# Tuning an antibody Fv against a DNA ligase BRCT domain

The starting design was an antibody Fv set against the helices and adjoining loops of the BRCT domain of DNA ligase from Baumannia cicadellinicola subsp. Homalodisca coagulata. All structures and binding effects here were computed, not measured.

Target sequence: EKNNYFSGKNIVFTGTLAFLSREEAIDMLIALGARIRSSVSSKIDLLIAGKNTGFKLTKAKQLQIKIIEEAEFYQILGIR

Starting design: VH: QVQLVQSGAEVKKPGASVKVSCKASGYTFTSYFINWVRQAPGQGLEWMGWILPRSGRTDYAQKVQGRVTMTADTSTSTAYMDLRSLRSDDTAVYYCARNDPYISPYTMAVWGQGTTVTVSS VL: DIVMTQTPLSLSVTPGQPASISCKSSQSLLNLGGNTRLYWYLQKPGQPPQLLIYEVSNRASGVPDRFSGSGSGTDFTLKISRVEAEDVGIYYCMQAVQSPPTFGQGTKVEIK

Co-folded model of the target and the binder:
């Protein structure tokens, strides 16, 4: 398996990304070995938050899921 | 086998533009970044920018911002780098390089053969 | 921009002898995700660069085990245990922890 931050993680997105499209971000994460999920649950390892978030962010906070914002996401990818 | 094949050498006058092509084969063109790197005669390597072909999204080095446009044609699996308002210090070999998406966008794992651009009056 | 400084800039080696190249960065190359984003490329005469080492110490596909990388933080080393004729060229380190990725000025390795 790839030795990177995202490999093996169940990841959910919320909100709108300003730089990458959701589809581009998903493609990159899948290549890195992540699993993308549509809803927040106790199985989620990471939530990536864009702008104009909603219920998913609130639920992730309640479940104490690690949350990173768009800027941190790009820094971990190494593209900004 | 993964290949990047670039267009041939160009000779230009200051103030002109050049468009270098980079034809990709052997992989899914839309799933990989194409980086552009140049090397002036006897000098080191300088990153110019990248393009993500699926969306056409780009990021450019500050030094060439405003003079460079990177594009991709997904129907021909070809990336392009258009550099305008050429100066003599743009004389260089220009390379395209595909990343390894399992590592990072800047991991330049596969390189084209290079395109020599000479800018002289 | 992160400045990458290589030493020496030129190295003349007797065949079969070891070589060592230093690369120092102006700031840490440790990525927020826990990987150190330091890369080595070799540019043989008349050829494009080729990826040699990624993320400090990982050899790219097809790279002989006589090449090894080490280091952390801001100080990195590429070693060639026994230099062969095919190893001549210019070696570049590169950081990719932040945009723009930046290269060292290069180390020319020659056989004497």
């Amino acid at each position: 398996e790839k030795n990177n931050y995202f490999s093996g993680k169940n990841i959910v997105f919320t909100g709108t990304l300003a730089f990458l499209s959701r589809e581009e971000a998903i493609d990159m994460l899948i290549a890195l070995g992540a699993r993308i999920r549509s809803s927040v649950s106790s199985k989620i390892d990471l939530l990536i938050a864009g702008k104009n978030t909603g219920f998913k962010l609130t639920k992730a906070k309640q479940l104490q899921i690690k949350i990173i914002e768009e800027a941190e996401f790009y820094q971990i990818l190494g593209i900004r | 086998q993964v290949q990047l094949v670039q267009s041939g050498a160009e000779v230009k006058k200051p103030g002109a533009s050049v468009k270098v092509s980079c034809k990709a084969s052997g992989y899914t063109f839309t799933s990989y970044f194409i980086n552009w790197v140049r090397q002036a005669p006897g000098q080191g390597l300088e990153w110019m920018g990248w393009i993500l072909p699926r969306s056409g999204r780009t990021d450019y080095a500050q030094k060439v911002q405003g003079r460079v446009t990177m594009t991709a044609d997904t129907s021909t699996s070809t990336a392009y780098m258009d550099l305008r308002s050429l100066r003599s210090d743009d004389t260089a070999v220009y390379y395209c390089a595909r990343n390894d998406p399992y590592i990072s966008p800047y991991t330049m794992a596969v390189w084209g053969q290079g395109t020599t651009v000479t800018v002289s009056s | 921009d992160i400045v990458m400084t290589q030493t020496p800039l030129s190295l003349s080696v007797t065949p079969g002898q070891p070589a060592s190249i230093s690369c120092k960065s102006s700031q840490s190359l440790l990525n927020l995700g826990g990987n150190t984003r330091l890369y080595w490329y070799l540019q043989k005469p008349g050829q494009p660069p080729q990826l040699l080492i990624y993320e400090v110490s990982n050899r790219a596909s097809g790279v002989p085990d006589r090449f090894s990388g080490s280091g952390s933080g801001t100080d990195f080393t590429l070693k060639i245990s026994r230099v062969e004729a095919e190893d001549v060229g210019i070696y570049y380190c590169m950081q990719a922890v932040q945009s723009p990725p930046t290269f060292g000025q290069g180390t020319k390795v020659e056989i004497k």

Binder residues are marked HC (heavy chain) or LC (light chain), and numbering is sequential along each chain rather than by an antibody scheme.

CDR-H2 faced an acidic patch, where HC R54 formed salt bridges with target E23 and D27, and HC R57 with target E24. HC F33 rested on target M28, while CDR-H3 reached both ends of the target, around K2 and I79. CDR-L1 hydrogen-bonded to the target backbone at N3, Q75 and I76.

## The loops around the target's termini and helices

The first variant combined S to L at HC position 104 with G to L at LC position 33. The serine had grazed target L77, and the glycine target Y5 and I76. With this pair, the predicted association deteriorated sharply. No reliable pose emerged, so crowding by either leucine was only a possible explanation.

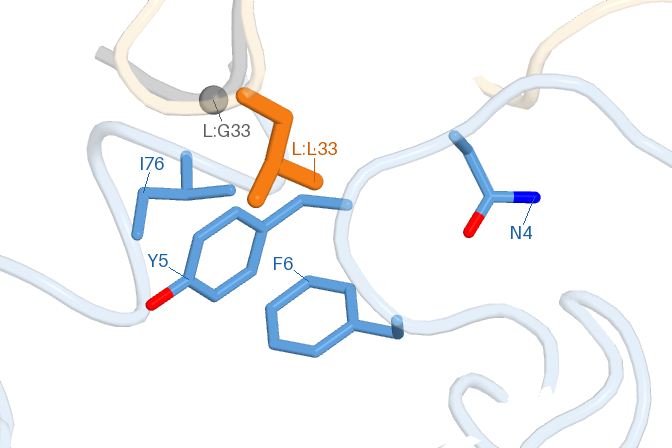
G to L at LC position 33, overlaid on the earlier design's pose, with the old side chain gray, the new one orange, and target N4, Y5, F6 and I76 blue. Each close-up shows one of several predicted models, with close polar atoms joined by dashes; the description keeps to bonds found in a majority of the models.

Next came L to F at HC position 52, Y to G at HC position 102 and N to Q at LC position 31. HC L52 had touched target E24, HC Y102 had lain against target K2 and A31, and LC N31 had hydrogen-bonded to the backbone of target Q75 and I76. When these were introduced, the modelled complex was far weaker. The binder could not be placed with confidence, and no single substitution could be blamed.

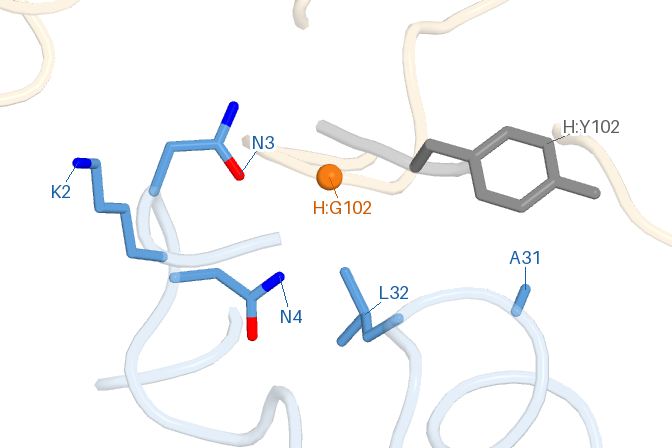
Y to G at HC position 102, with target K2, N3, N4, A31 and L32.

Y to P at HC position 106 replaced a ring lying against target G78 and I79. For this substitution, binding was expected to fall. The pose became uncertain, plausibly because proline removed that packing and constrained the loop backbone.

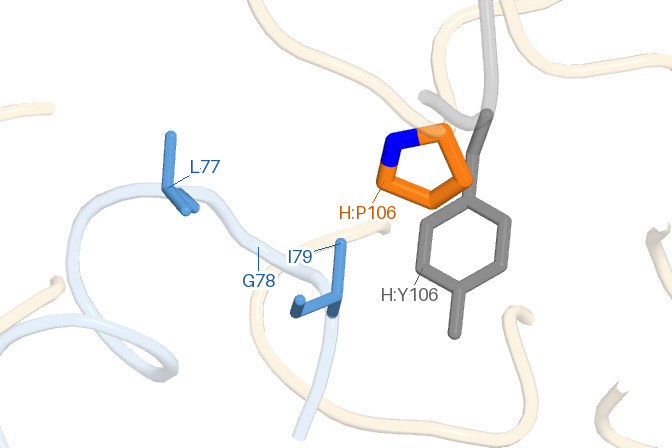
Y to P at HC position 106, with target L77, G78 and I79.

G to Y at LC position 33 revisited the glycine near target Y5 and I76. With tyrosine there, the computed association deteriorated greatly, and no dependable pose was found. Together with the leucine variant, this suggested that the position had little room or needed glycine's backbone freedom.

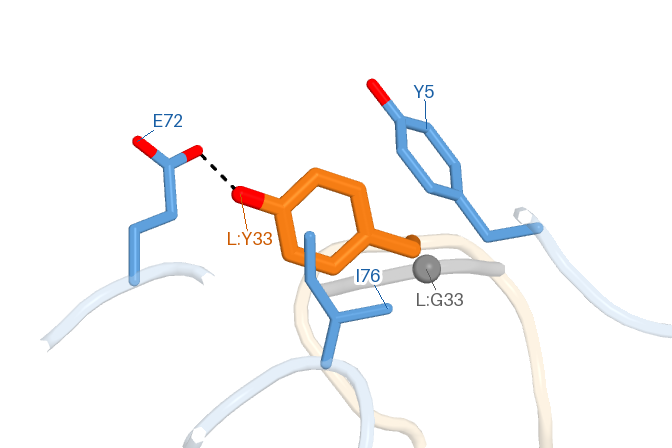
G to Y at LC position 33, with target Y5, E72 and I76.

A to R at LC position 96 changed a CDR-L3 residue that only brushed target G78. When arginine was introduced, the predicted complex was weaker. It made no more contact than alanine had, and LC N35 lost its hydrogen bond to the target N3 backbone. The long side chain may have disturbed the neighbouring loop.

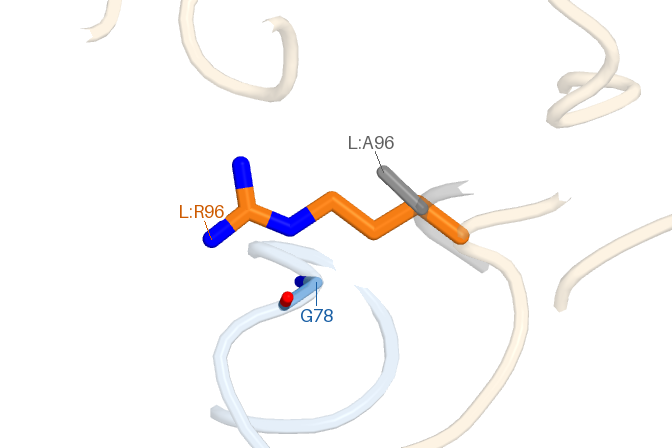
A to R at LC position 96, with target G78.

Y to F at HC position 102 took the hydroxyl off the ring beside target K2 and A31. For this variant, binding was expected to hold, and the starting design remained the reference. Phenylalanine kept only the packing on target K2, so the hydroxyl and the contact with target A31 apparently mattered little.

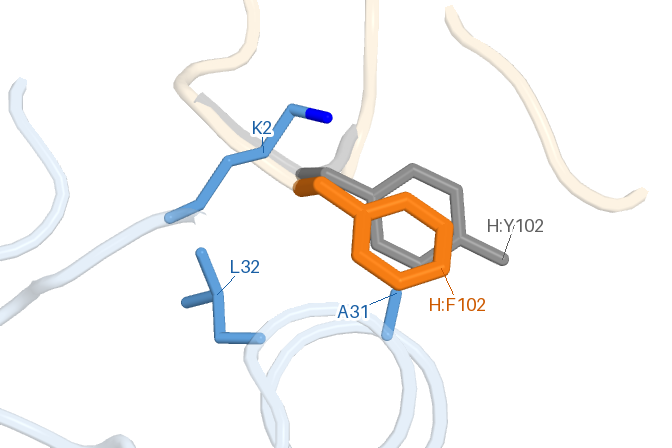
Y to F at HC position 102, with target K2, A31 and L32.

L to F at HC position 52 was then tried alone, replacing the leucine against target E24. With this substitution, the modelled association deteriorated. There was no trustworthy pose to explain why, though the ring may have fitted poorly among the neighbours it had in this design.

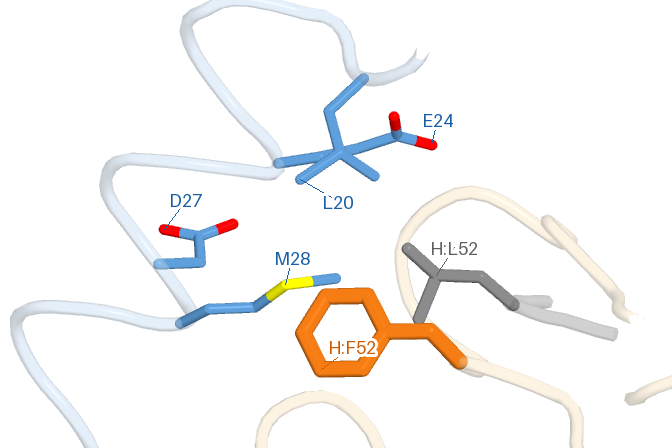
L to F at HC position 52, with target L20, E24, D27 and M28.

## CDR-L1 and the target backbone

R to L at LC position 37 replaced an arginine hydrogen-bonded to the backbone of target I76. When leucine was introduced, the predicted complex was much weaker and had no settled pose. A leucine side chain cannot donate a hydrogen bond, so an important anchor was probably lost.

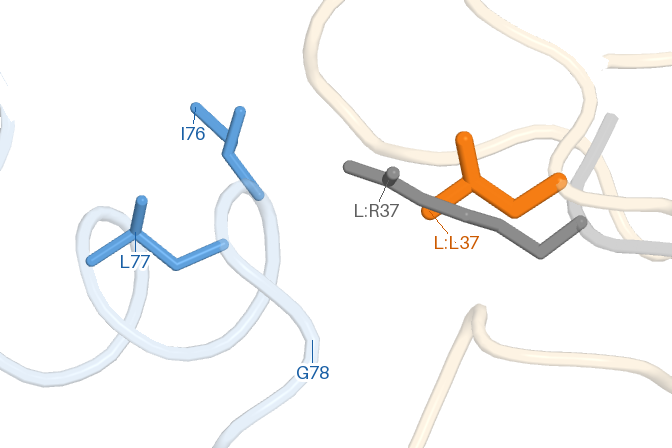
R to L at LC position 37, with target I76, L77 and G78.

D to N at HC position 100 came with N to E at LC position 35. The aspartate had grazed target K2, and the asparagine had hydrogen-bonded to the target N3 backbone. For this pair, binding was expected to rise, and the variant became the reference.

LC E35 lay against target N4 and Y5 and hydrogen-bonded to the latter's backbone, while HC N100 made no lasting target contact. LC L32 gained packing on target E72 and I76 and a hydrogen bond from its own backbone to target Q75, although LC N31 lost its bond to that residue. A better-seated CDR-L1 was a likely cause, but neither substitution was tested alone.

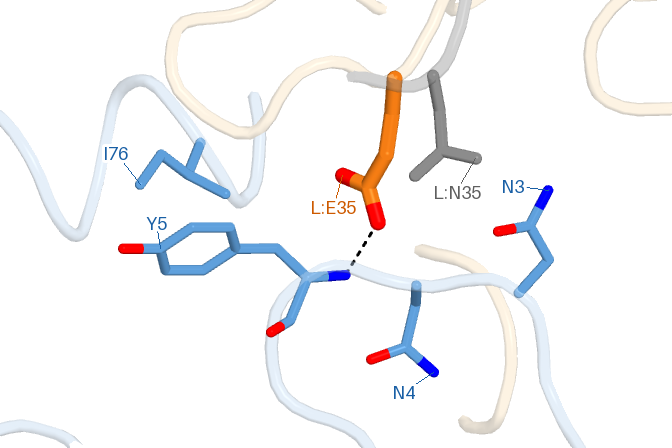
N to E at LC position 35, with target N3, N4, Y5 and I76.

## CDR-H2 and the acidic patch

The next variant combined L to F at HC position 52, R to K at HC position 54 and I to V at HC position 103. The leucine had touched target E24, the arginine had paired with target E23 and D27, and the isoleucine had brushed target L32. With these substitutions, the predicted association improved, and all three were carried forward.

HC F52 now covered target D27, M28 and A31, HC K54 formed a salt bridge with target D27, and HC V103 skimmed target N3 and N4. HC W50 also reached target I79, and HC R57 target M28. Since the phenylalanine had fared worse alone, its fit seemed to depend on context, perhaps the smaller neighbouring lysine or a shifted pose.

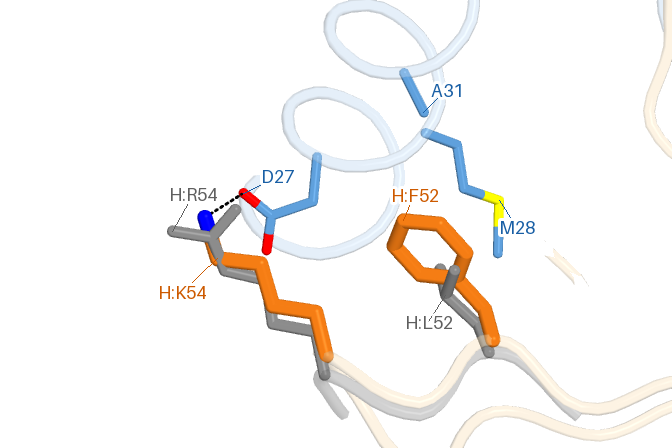
L to F at HC position 52 and R to K at HC position 54, with the old binder overlaid on the new pose beside target D27, M28 and A31.

R to V at HC position 57 replaced a residue that formed a salt bridge with target E24, hydrogen-bonded to the target F19 backbone and lay across target L20, E24 and M28. When valine was introduced, the modelled complex was tighter, giving a new reference. Valine kept that packing without the polar bonds, while HC S55 stopped packing on target E24. A compact nonpolar group may have covered this spot at less cost than immobilizing and desolvating an arginine.

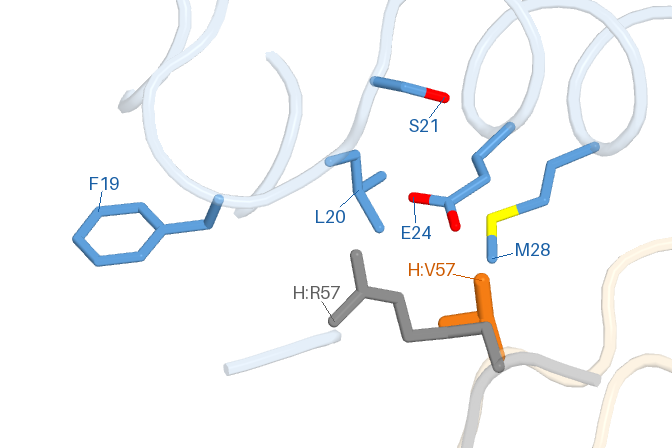
R to V at HC position 57, with target F19, L20, S21, E24 and M28.

## The target's C-terminal helix and nearby hydrophobic surface

V to H at LC position 97 altered a residue in light contact with target Q75 and G78. For this substitution, binding was expected to fall steeply. Histidine hydrogen-bonded to target Q75, and LC Y54 to the target K2 backbone, while LC E35 lost its packing on target N4. These contacts did not readily explain so large a drop.

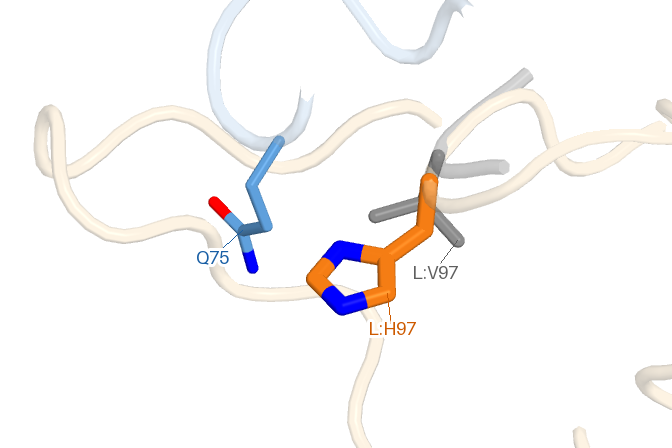
V to H at LC position 97, with target Q75.

F to L at HC position 33, V to D at HC position 103 and L to T at LC position 32 came together. HC F33 had rested on target M28, HC V103 had grazed target K2 and N4, and LC L32 had covered target E72, Q75 and I76. With this set, the computed association deteriorated severely, leaving no reliable pose. Lost hydrophobic packing or the new charge could have been responsible.

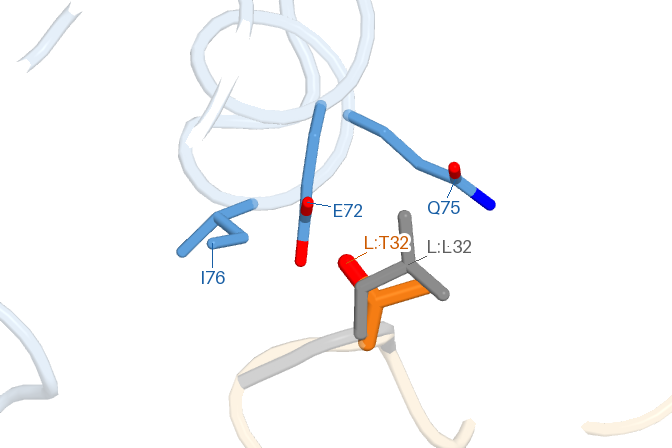
L to T at LC position 32, with target E72, Q75 and I76.

P to I at HC position 105 replaced a proline that by then only skimmed target L32, L77 and I79. When isoleucine was introduced, the predicted complex was tighter, and this became the reference.

Isoleucine touched those residues and target M28 only lightly. Elsewhere, HC F33 gained packing on target L32, and the HC P101 backbone hydrogen-bonded to target N4. Packing was lost between HC V57 and target M28, HC Y102 and target L32, and HC Y106 and target I79. Releasing proline's constraint may have let CDR-H3 settle more favorably.

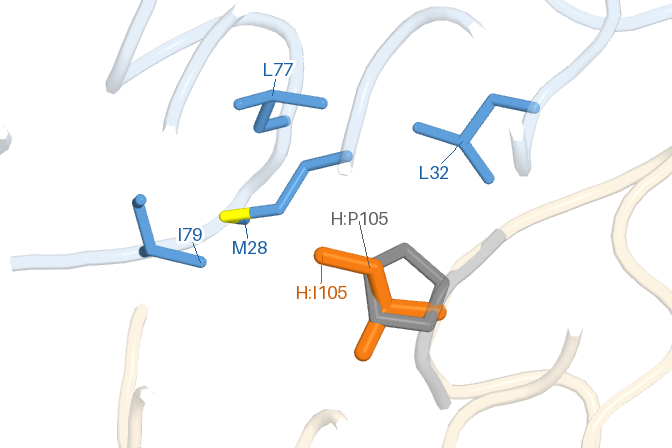
P to I at HC position 105, with target M28, L32, L77 and I79.

Y to I at HC position 106 was paired with L to I at LC position 32. The tyrosine had rested on target G78 and hydrogen-bonded to its backbone, and the leucine had covered target E72, Q75 and I76. For this pair, binding was expected to fall.

LC I32 kept the leucine's contacts, but HC I106 made no steady ones. LC S99 reached target R80, while HC F33 came off target L32, and HC Y102 and LC E35 lost interactions with target N4. Losing the tyrosine seemed the likelier cause, in line with the earlier proline variant there.

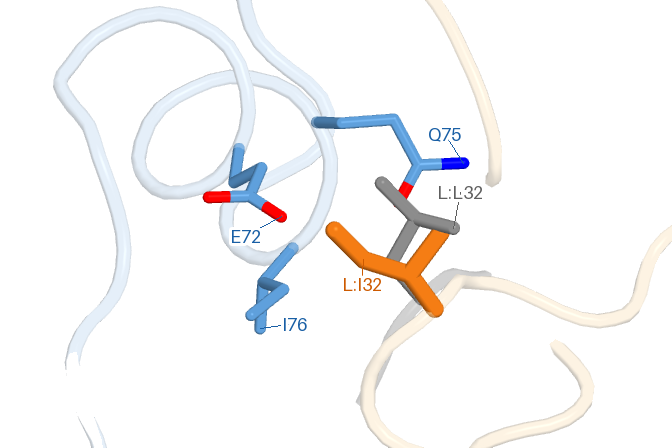
L to I at LC position 32, with target E72, Q75 and I76.

K to R at HC position 54, V to I at HC position 103 and I to P at HC position 105 restored the starting residues there. The lysine had paired with target D27, the valine had brushed target N4, and the isoleucine had skimmed target M28, L32, L77 and I79. With these reversions, the predicted association deteriorated sharply.

HC R54 touched target D27 without a salt bridge, and HC I103 and HC P105 made only glancing contacts. HC F33 lost its packing on target L32, although HC V57, HC Y106 and LC S99 gained packing. The missing salt bridge and a stiffer loop may both have contributed.

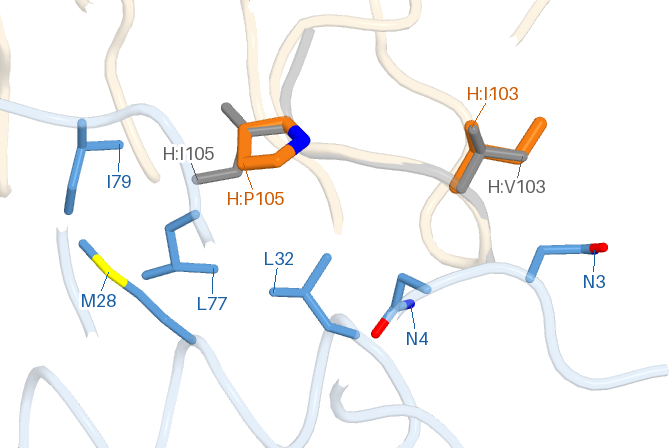
I to P at HC position 105 and V to I at HC position 103, with target N3, N4, M28, L32, L77 and I79.

## The interface as a whole

The best design carried HC F52, K54, V57, N100, V103 and I105, plus LC E35. It was predicted to bind far better than the start, with a confidently modelled interface.

Final design: VH: QVQLVQSGAEVKKPGASVKVSCKASGYTFTSYFINWVRQAPGQGLEWMGWIFPKSGVTDYAQKVQGRVTMTADTSTSTAYMDLRSLRSDDTAVYYCARNNPYVSIYTMAVWGQGTTVTVSS VL: DIVMTQTPLSLSVTPGQPASISCKSSQSLLNLGGETRLYWYLQKPGQPPQLLIYEVSNRASGVPDRFSGSGSGTDFTLKISRVEAEDVGIYYCMQAVQSPPTFGQGTKVEIK

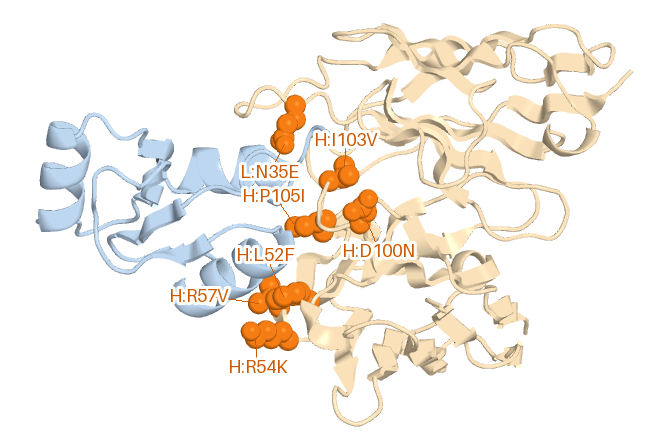
The whole final complex, with the target pale blue, the binder pale orange and side chains that differ from the start as orange spheres.

On the heavy chain, the predictions favored aromatic rings at positions 33 and 52 over the target surface around M28, A31 and L32, though HC F52 helped form a better design only alongside other substitutions. They also favored lysine at HC 54 opposite target D27, a compact nonpolar residue at HC 57 against target L20 and E24, and isoleucine over proline at HC 105. HC Y106 held target G78, HC W50 lay on target I79, and the CDR-H3 backbone bonded to target N4.

On the light chain, the favored arrangement gripped the target backbone through polar side chains, with LC N31 and LC R37 on target I76 and LC E35 on target Y5. Hydrophobic LC L32 lay along the target's C-terminal helix.

The predictions disfavored bulk at LC 33, arginine at LC 96, histidine at LC 97, and replacing LC R37 or HC Y106. Overall, they pointed to close packing and bonds to the target backbone, while an extra side-chain hydrogen bond or salt bridge was no guarantee of a better design.